Student: The target is a YlbF family regulator from Bacillota. What is its binding site like?

Tutor: It is a mostly helical surface that mixes hydrophobic, polar and charged side chains. All the structures and binding effects we discuss are computed, and none is measured.

Student: The target sequence is: MENEQMDIIAMTRKLGAMLQQDDRYTAYHLAKQANDQDEDLQKLIGEFNLKRMELNSEMSKPDKDRDKLTALDGKIKELYGQIMANKNMAVFNNVKNAMDELLSQINMIITMSANGEDPATCSVEHSCGGNCSSCGGCH

The starting binder, an antibody Fv, is: VH: QVELVQSGAEVKKPGESLKISCKGSGYTFTDHYIGWVRQAPGKGLEWMGEIDPEDSETEYSPSFQGQVTISADKSISTAYLQWSSLKASDTAMYYCARPLYSFGPYVYWGQGTLVTVSS VL: DIALTQPASVSGSPGQSITISCTGTSSDVFFGNSQSWYQQHPGKAPKLMIYEDRRANSGVSNRFSGSKSGNTASLTISGLQAEDEADYYCSSLPIFRRRLVFGGGTKLTVL

In silico complex, binder last:
């Protein structure tokens, strides 16, 4: 006896396929590719991440060197400013925001449904700050 | 030792203005961001925004942009959160917090300021 | 905007291990977003427990540990004790848009 019901996992795979056809998905991945191919940007990102690792390593020590921590923090702030000034990074941040909002709406519906909200009527908008930290929707 | 001490609880009516404070001590105030976090009764934590006291550069959560003003007076090591016209929905606990370093977690927290807005 | 999803509640018995999940809406493959966990007892300010994959300081019990895989972070509490009953918040700092994000919180009940 076969069950003709579409199961939850099969529906989720269909949602994934629809996501990959969405213009927001395409724009995000094209901008990501432009970032990945920007050698100057990738060098800055590498330095930024390396300095953050160095700072975290110093913070792990029982005898932390405060002057070293201050210098590392200053360099990290400088590198961040340079990364944010990059044109490809600016484009990427815009399209990433659109992709993140889509994913947030999807996750909100699923989470609110699991908590007993009506999936047809539950709020998918972050009206209380773009960051709805309470259980249930923001009304 | 690092401390953040907030002003006392407030009971207000809708439409009134309010300015609450967060005084930092035990460190160089201008070296570190100060953030503000809201928690409505029985609800979770919401990041409102952050200020660099050195130059007063301020970042707001999109939901709070234009709803509150974050400021600092570095001469007295104090950050502020301010409303020009309170709403009942502003009833919440408000925390100030300081990160460990610029891109680190909030390690130091004020004790909280309870703001109650009711008719 | 980035959103962080946590289960609304978890429960466990004393001595058990429990894990609280935190899932972001995307990964930033150019940076690892900073990931943290906070504990909040009723009427108290939040307390930083875990930064990245390590305890915030030596005052945090070694029963608390954190891990991250893809866009999901996990807080594990081993040897569960009554005092662990609290609300737990994950947070992330999206480096490219310096705007801190909190998850919705998870209420841990010790039965």
């Amino acid at each position: 006896m076969e069950n003709e019901q579409m199961d939850i996992i099969a529906m989720t795979r269909k949602l994934g396929a629809m996501l990959q056809q969405d213009d927001r998905y395409t724009a995000y991945h094209l901008a990501k590719q432009a970032n990945d191919q920007d050698e100057d940007l990738q060098k800055l990102i590498g330095e930024f991440n390396l300095k953050r690792m160095e700072l975290n390593s110093e913070m792990s020590k029982p005898d932390k060197d405060r002057d070293k921590l201050t210098a590392l923090d200053g360099k990290i702030k400088e590198l961040y400013g340079q990364i944010m000034a990059n044109k490809n990074m600016a484009v990427f941040n815009n399209v990433k925001n659109a992709m993140d909002e889509l994913l947030s709406q999807i996750n909100m519906i699923i989470t609110m449904s699991a908590n007993g909200e009506d999936p047809a009527t539950c709020s998918v908008e972050h009206s209380c700050g773009g960051n709805c930290s309470s259980c249930g929707g923001c009304h | 030792q690092v401390e953040l001490v907030q002003s006392g609880a407030e009971v207000k009516k809708p439409g009134e203005s309010l300015k609450i404070s967060c005084k930092g001590s035990g460190y160089t105030f201008t070296d570190h961001y100060i953030g503000w976090v809201r928690q409505a009764p029985g609800k979770g934590l919401e990041w409102m925004g952050e200020i660099d006291p050195e130059d007063s550069e301020t970042e707001y959560s999109p939901s709070f942009q234009g709803q509150v003003t974050i400021s600092a007076d570095k001469s007295i090591s104090t950050a502020y959160l301010q409303w020009s016209s309170l709403k009942a929905s502003d009833t919440a606990m408000y925390y100030c917090a300081r990160p460990l370093y610029s891109f680190g977690p909030y390690v130091y927290w004020g004790q909280g300021t309870l703001v109650t807005v009711s008719s | 905007d980035i959103a962080l999803t946590q289960p609304a509640s978890v429960s466990g018995s004393p001595g058990q291990s429990i894990t609280i999940s935190c899932t972001g809406t995307s990964s930033d493959v150019f940076f690892g977003n900073s990931q943290s966990w906070y504990q909040q007892h009723p009427g108290k300010a939040p307390k930083l427990m875990i930064y990245e994959d390590r305890r915030a300081n030596s005052g945090v019990s070694n029963r608390f540990s954190g891990s991250k895989s893809g866009n999901t972070a996990s807080l594990t509490i081993s040897g569960l004790q009554a005092e662990d009953e609290a609300d737990y918040y994950c947070s992330s700092l999206p480096i490219f848009r310096r705007r801190l994000v909190f998850g919705g919180g998870t209420k841990l009940t010790v039965l």

How do we tell their residues apart?

Tutor: H: and L: mark the binder's heavy and light chains, and target residues have no prefix. Numbering runs sequentially along each chain, without an antibody scheme. Each mutant is compared with the parent, the best design so far.

Student: Framework residue L:Y51 hydrogen-bonds to N56. What does L:Y51H do?

Tutor: The calculation is indifferent, so the parent stays. The pose shifts and histidine only grazes N56, suggesting that this hydrogen bond is dispensable.

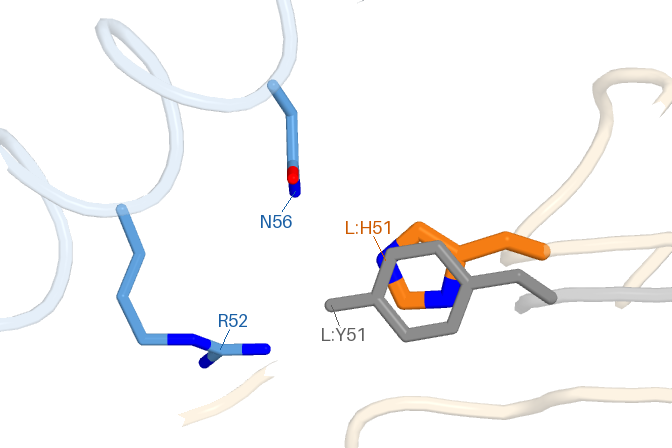
L:Y51H near R52 and N56, with the old side chain gray, the new one orange and target residues blue. Only one of the repeated predictions is pictured each time, with dashes for its possible hydrogen bonds; the text goes by what most predictions agree on, which may be fewer bonds.

Student: In CDR-H3, H:G104 has no steady target contact. How about H:G104L?

Tutor: It is strongly favored and becomes the parent. Leucine rests against L55, and in the shifted pose H:Y101 reaches L69. The added hydrophobic contact probably outweighs losing the H:Y101 hydrogen bond to N56 and the L:E52 salt bridge to R52.

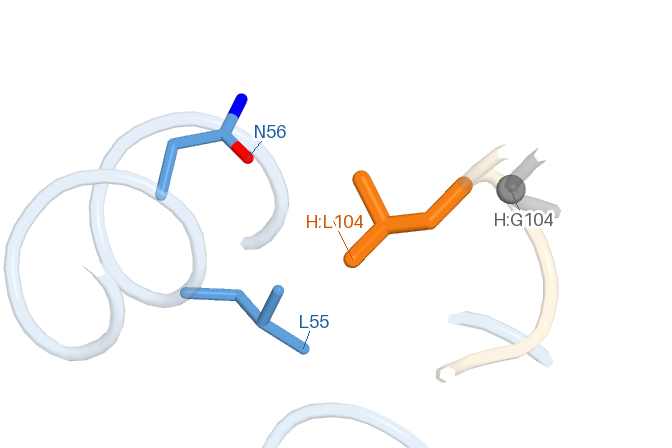
H:G104L with target residues L55 and N56.

Student: L:R54 in CDR-L2 just brushes N56. What happens with L:R54S?

Tutor: It is neither favored nor disfavored. Serine makes no lasting contact. The pose shifts, restoring the L:E52 salt bridge to R52 and letting L:R55 hydrogen-bond to S60, without net benefit.

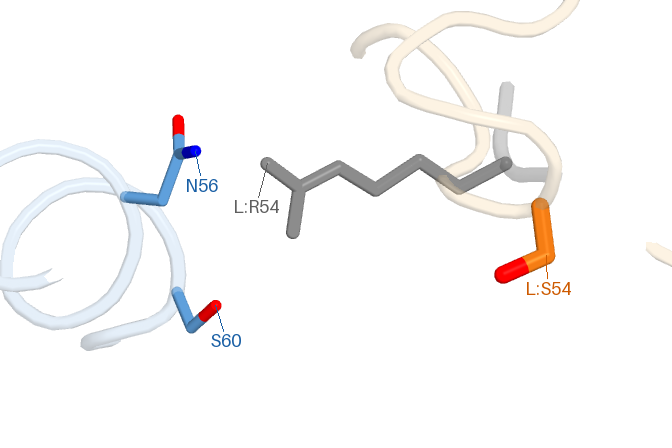
L:R54S with target residues N56 and S60.

Student: H:F103 in CDR-H3 sits against F48, I76 and Y80. How does H:F103A fare?

Tutor: The calculation strongly disfavors it. Alanine keeps only I76, the pose moves, and H:Y101 loses L55. Removing the ring probably leaves a hydrophobic hollow unfilled.

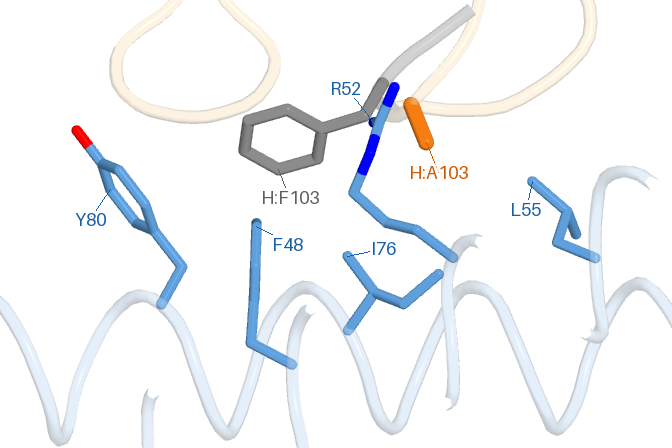
H:F103A with target residues including F48, I76 and Y80.

Student: Nearby, H:Y101 touches L55, M59, L69 and D73. And H:Y101G?

Tutor: That mutant is heavily disfavored. No reliable pose emerges, so there are no new contacts to read. Losing the large side chain and loosening the loop could both contribute.

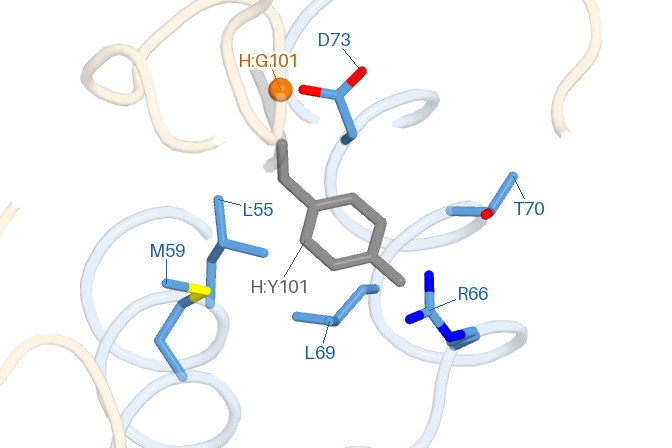
H:Y101G with target residues including L55, M59, L69 and D73.

Student: In this parent, L:F31 of CDR-L1 has no stable contact. What comes of L:F31Y?

Tutor: The substitution is favored and carried forward. In a shifted pose, tyrosine lies against K32, I45, M89 and F92 and hydrogen-bonds to N35, while L:F30 gains K32. The hydroxyl plausibly anchors the ring where a polar partner borders hydrophobic surface.

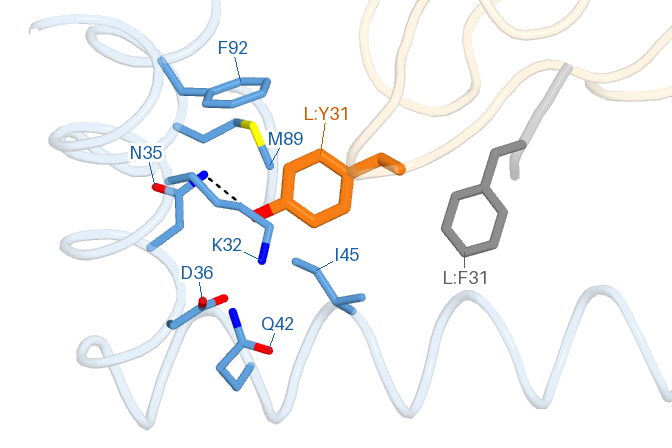
L:F31Y near K32, N35, I45, M89 and F92, with the old binder laid onto the new pose.

Student: Back at L:R54, with its faint touch on N56, what about L:R54F?

Tutor: It is probably disfavored, and the parent stands. The ring finds no steady partner, although the pose shifts so that L:E52 pairs with R52 and L:R55 meets N56. These contacts offer no clear explanation.

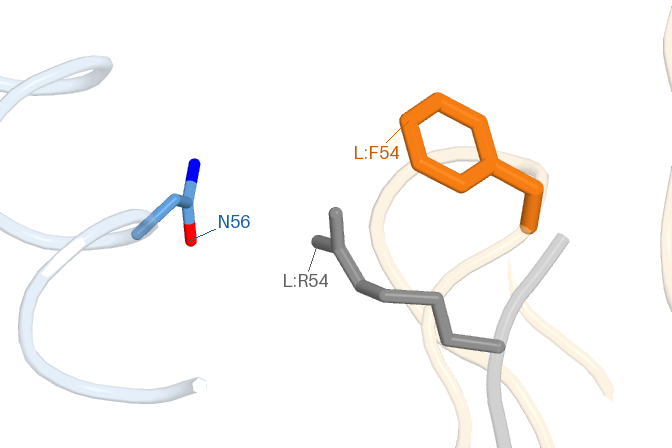
L:R54F with target residue N56.

Student: L:P94 in CDR-L3 makes no consistent target contact. What does L:P94E give?

Tutor: A mutant favored by the calculation, and the new parent. Glutamate lies near the likewise negative D100, which cannot explain the gain. Elsewhere, backbone hydrogen bonds form from L:S27 to K96 and from L:F96 to Y80, while those from L:F96 to N93 and from L:R98 to Y80 disappear. Replacing proline may let the loop settle differently.

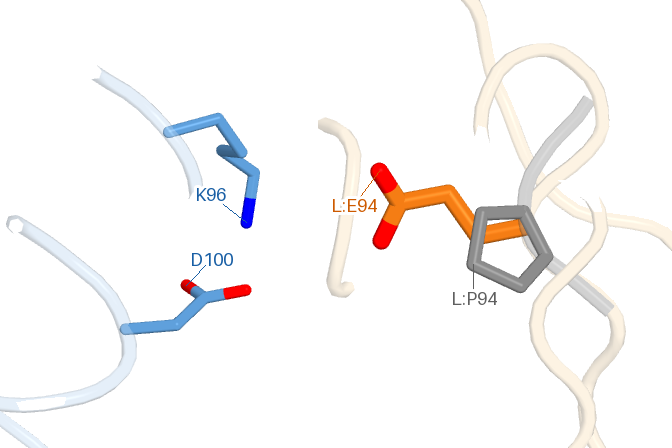
L:P94E with target residues K96 and D100.

Student: H:S102 in CDR-H3 touches K77 and hydrogen-bonds to D73 through both backbone and side chain. How does H:S102M do?

Tutor: It is strongly disfavored. Methionine keeps the backbone bond and contacts K77 and Y80, but the side-chain bond to D73 goes, as does the H:Y33 contact with K77. The missing hydroxyl, the extra bulk or both are likely responsible.

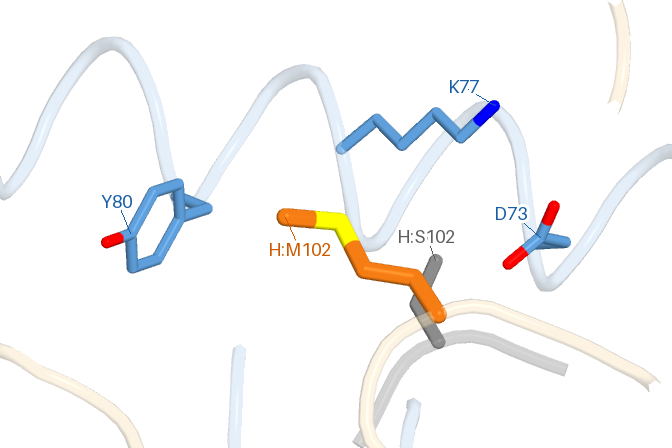
H:S102M with target residues D73, K77 and Y80.

Student: H:D31 in CDR-H1 only skims D73 and K77. What about H:D31Y?

Tutor: The calculation has no preference, so aspartate stays. Tyrosine leans on T70, a contact that seems too peripheral to matter.

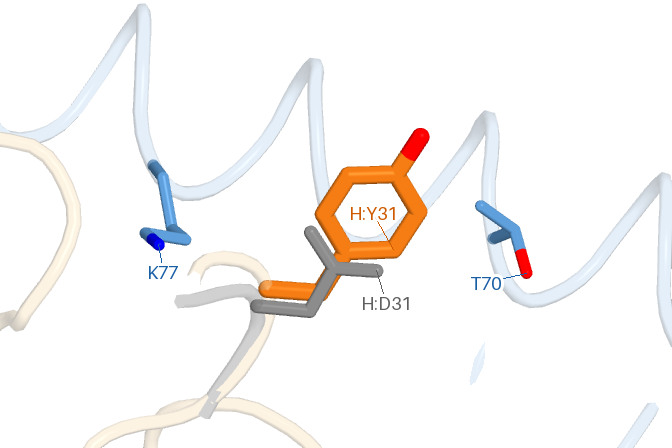
H:D31Y with target residues T70 and K77.

Student: L:R99 in CDR-L3 hydrogen-bonds to N97. What follows from L:R99L?

Tutor: This one is disfavored. Leucine hardly reaches N97, L:F30 loses Y28 and H29, and the L:S27 bond to K96 goes, though L:F96 regains its bond to N93. A long hydrogen-bond donor probably suits the N97 amide better than a hydrocarbon does.

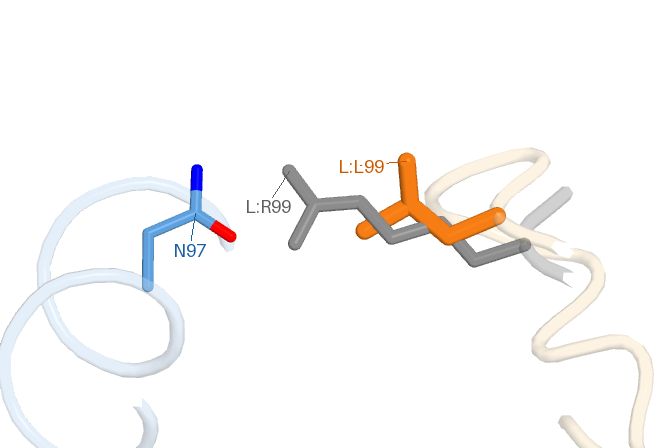
L:R99L with target residue N97.

Student: H:Y101 still lies against L55, M59, L69 and D73. What does H:Y101K do?

Tutor: It is disfavored by a wide margin. Lysine touches L55, L69 and D73 but loses M59, and no salt bridge to D73 appears. A flexible, charged chain seems a poor replacement for a ring on this largely hydrophobic patch.

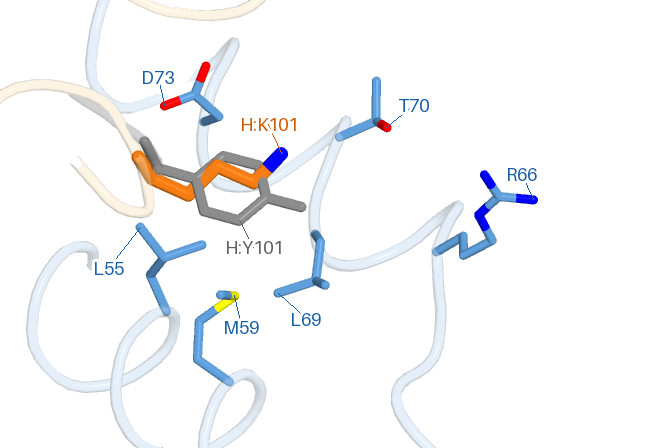
H:Y101K with target residues including L55, M59, L69 and D73.

Student: And H:D31S, where aspartate lightly brushes D73 and K77?

Tutor: It comes out level with the parent. Serine brushes the same residues, suggesting that the negative charge contributes little.

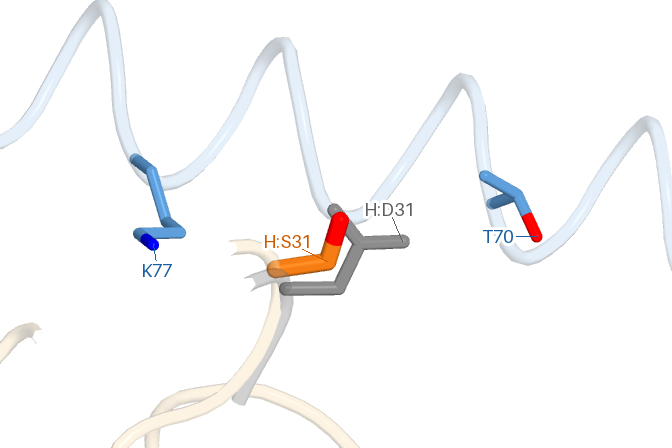
H:D31S with target residues T70 and K77.

Student: How about H:Y101F, again at the contact with L55, M59, L69 and D73?

Tutor: The calculation favors neither, and tyrosine is kept. Phenylalanine preserves all those contacts. Taken with the glycine and lysine mutants, this suggests that the ring matters and the hydroxyl is optional.

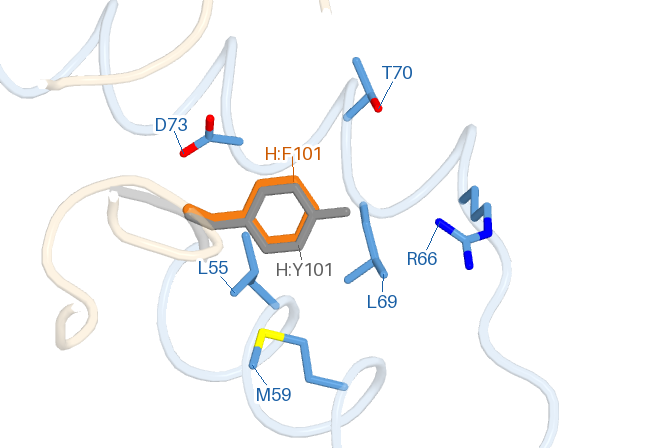
H:Y101F with target residues including L55, M59, L69 and D73.

Student: What does H:F103I do where the ring meets F48, I76 and Y80?

Tutor: It is strongly disfavored. Isoleucine touches the same residues, but the pose shifts, and K77 loses both its salt bridge with H:D52 and its contact with H:Y33. Hydrophobicity alone appears insufficient, and the ring's size and flat shape may position the binder.

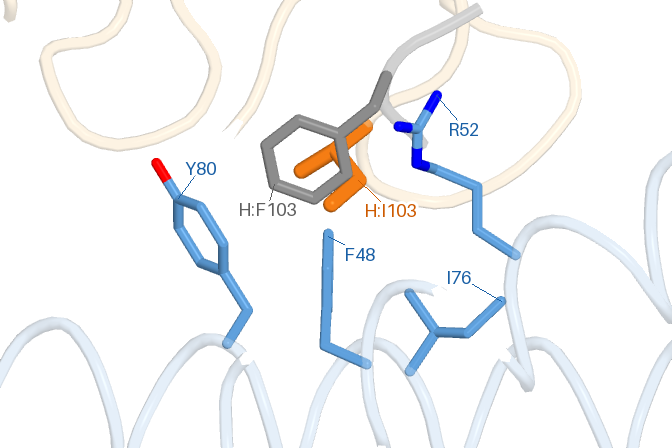
H:F103I with target residues F48, R52, I76 and Y80.

Student: Given that H:S102 bonds to D73 and touches K77, what about H:S102T?

Tutor: The result is neutral, so serine remains. Threonine retains the backbone and side-chain bonds to D73, though neither it nor H:Y33 now rests on K77. Beside the methionine result, this points to a small hydroxyl-bearing residue mattering more than those K77 contacts.

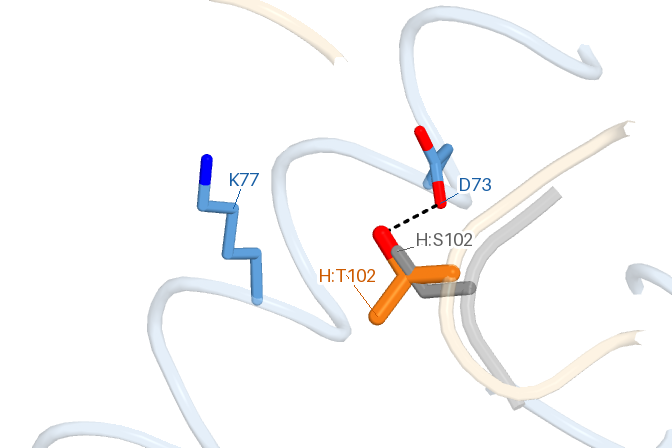
H:S102T with target residues D73 and K77.

Student: What does H:D31L make of the marginal contact with D73 and K77?

Tutor: The calculation sees little difference. Leucine only grazes T70, D73 and K77, and L:F96 loses its backbone bond to Y80 without evident cost. As with tyrosine and serine, the position seems tolerant.

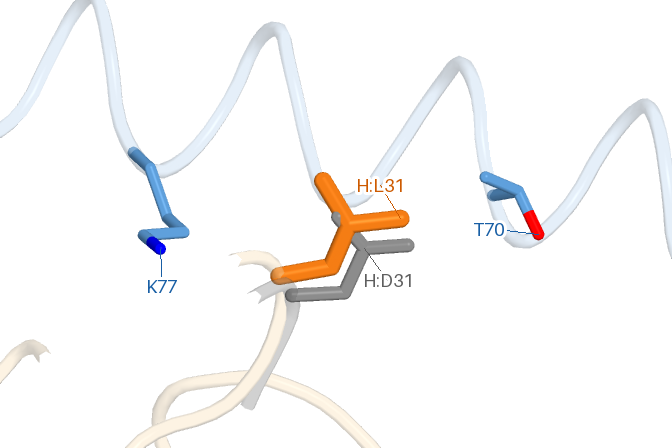
H:D31L with target residues T70 and K77.

Student: Which design is best overall?

Tutor: H:G104L + L:F31Y + L:P94E, which is strongly favored over the start and has a confidently predicted interface. Its sequence is: VH: QVELVQSGAEVKKPGESLKISCKGSGYTFTDHYIGWVRQAPGKGLEWMGEIDPEDSETEYSPSFQGQVTISADKSISTAYLQWSSLKASDTAMYYCARPLYSFLPYVYWGQGTLVTVSS VL: DIALTQPASVSGSPGQSITISCTGTSSDVFYGNSQSWYQQHPGKAPKLMIYEDRRANSGVSNRFSGSKSGNTASLTISGLQAEDEADYYCSSLEIFRRRLVFGGGTKLTVL

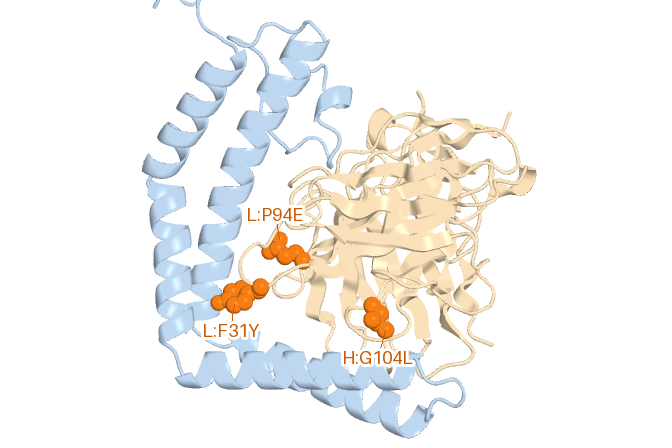
The whole final complex, with the target pale blue, the binder pale orange and side chains that differ from the start as orange spheres.

Student: So what does this target want from a binder?

Tutor: The predictions favor a CDR-H3 that covers hydrophobic helical surface while satisfying D73. That means tyrosine or phenylalanine at H:101 against L55, M59 and L69, serine or threonine at H:102 for D73, and phenylalanine at H:103 against F48, I76 and Y80. Leucine is much preferred to glycine at H:104, although its L55 contact is not a steady feature of the final model.

In the light chain, they favor tyrosine at L:31, combining ring contacts with a bond to N35, and arginine at L:99 for N97. Glutamate is preferred to proline at L:94 for uncertain reasons. L:F30 and L:F96 also make broad modelled contacts, but no substitution tests them.

Avoid removing the rings at H:101 and H:103, putting a bulky nonpolar residue at H:102, or trading the donor at L:99 for leucine. The substitutions at H:31, L:51 and L:54 bring no predicted gain in binding, so those positions look less rewarding.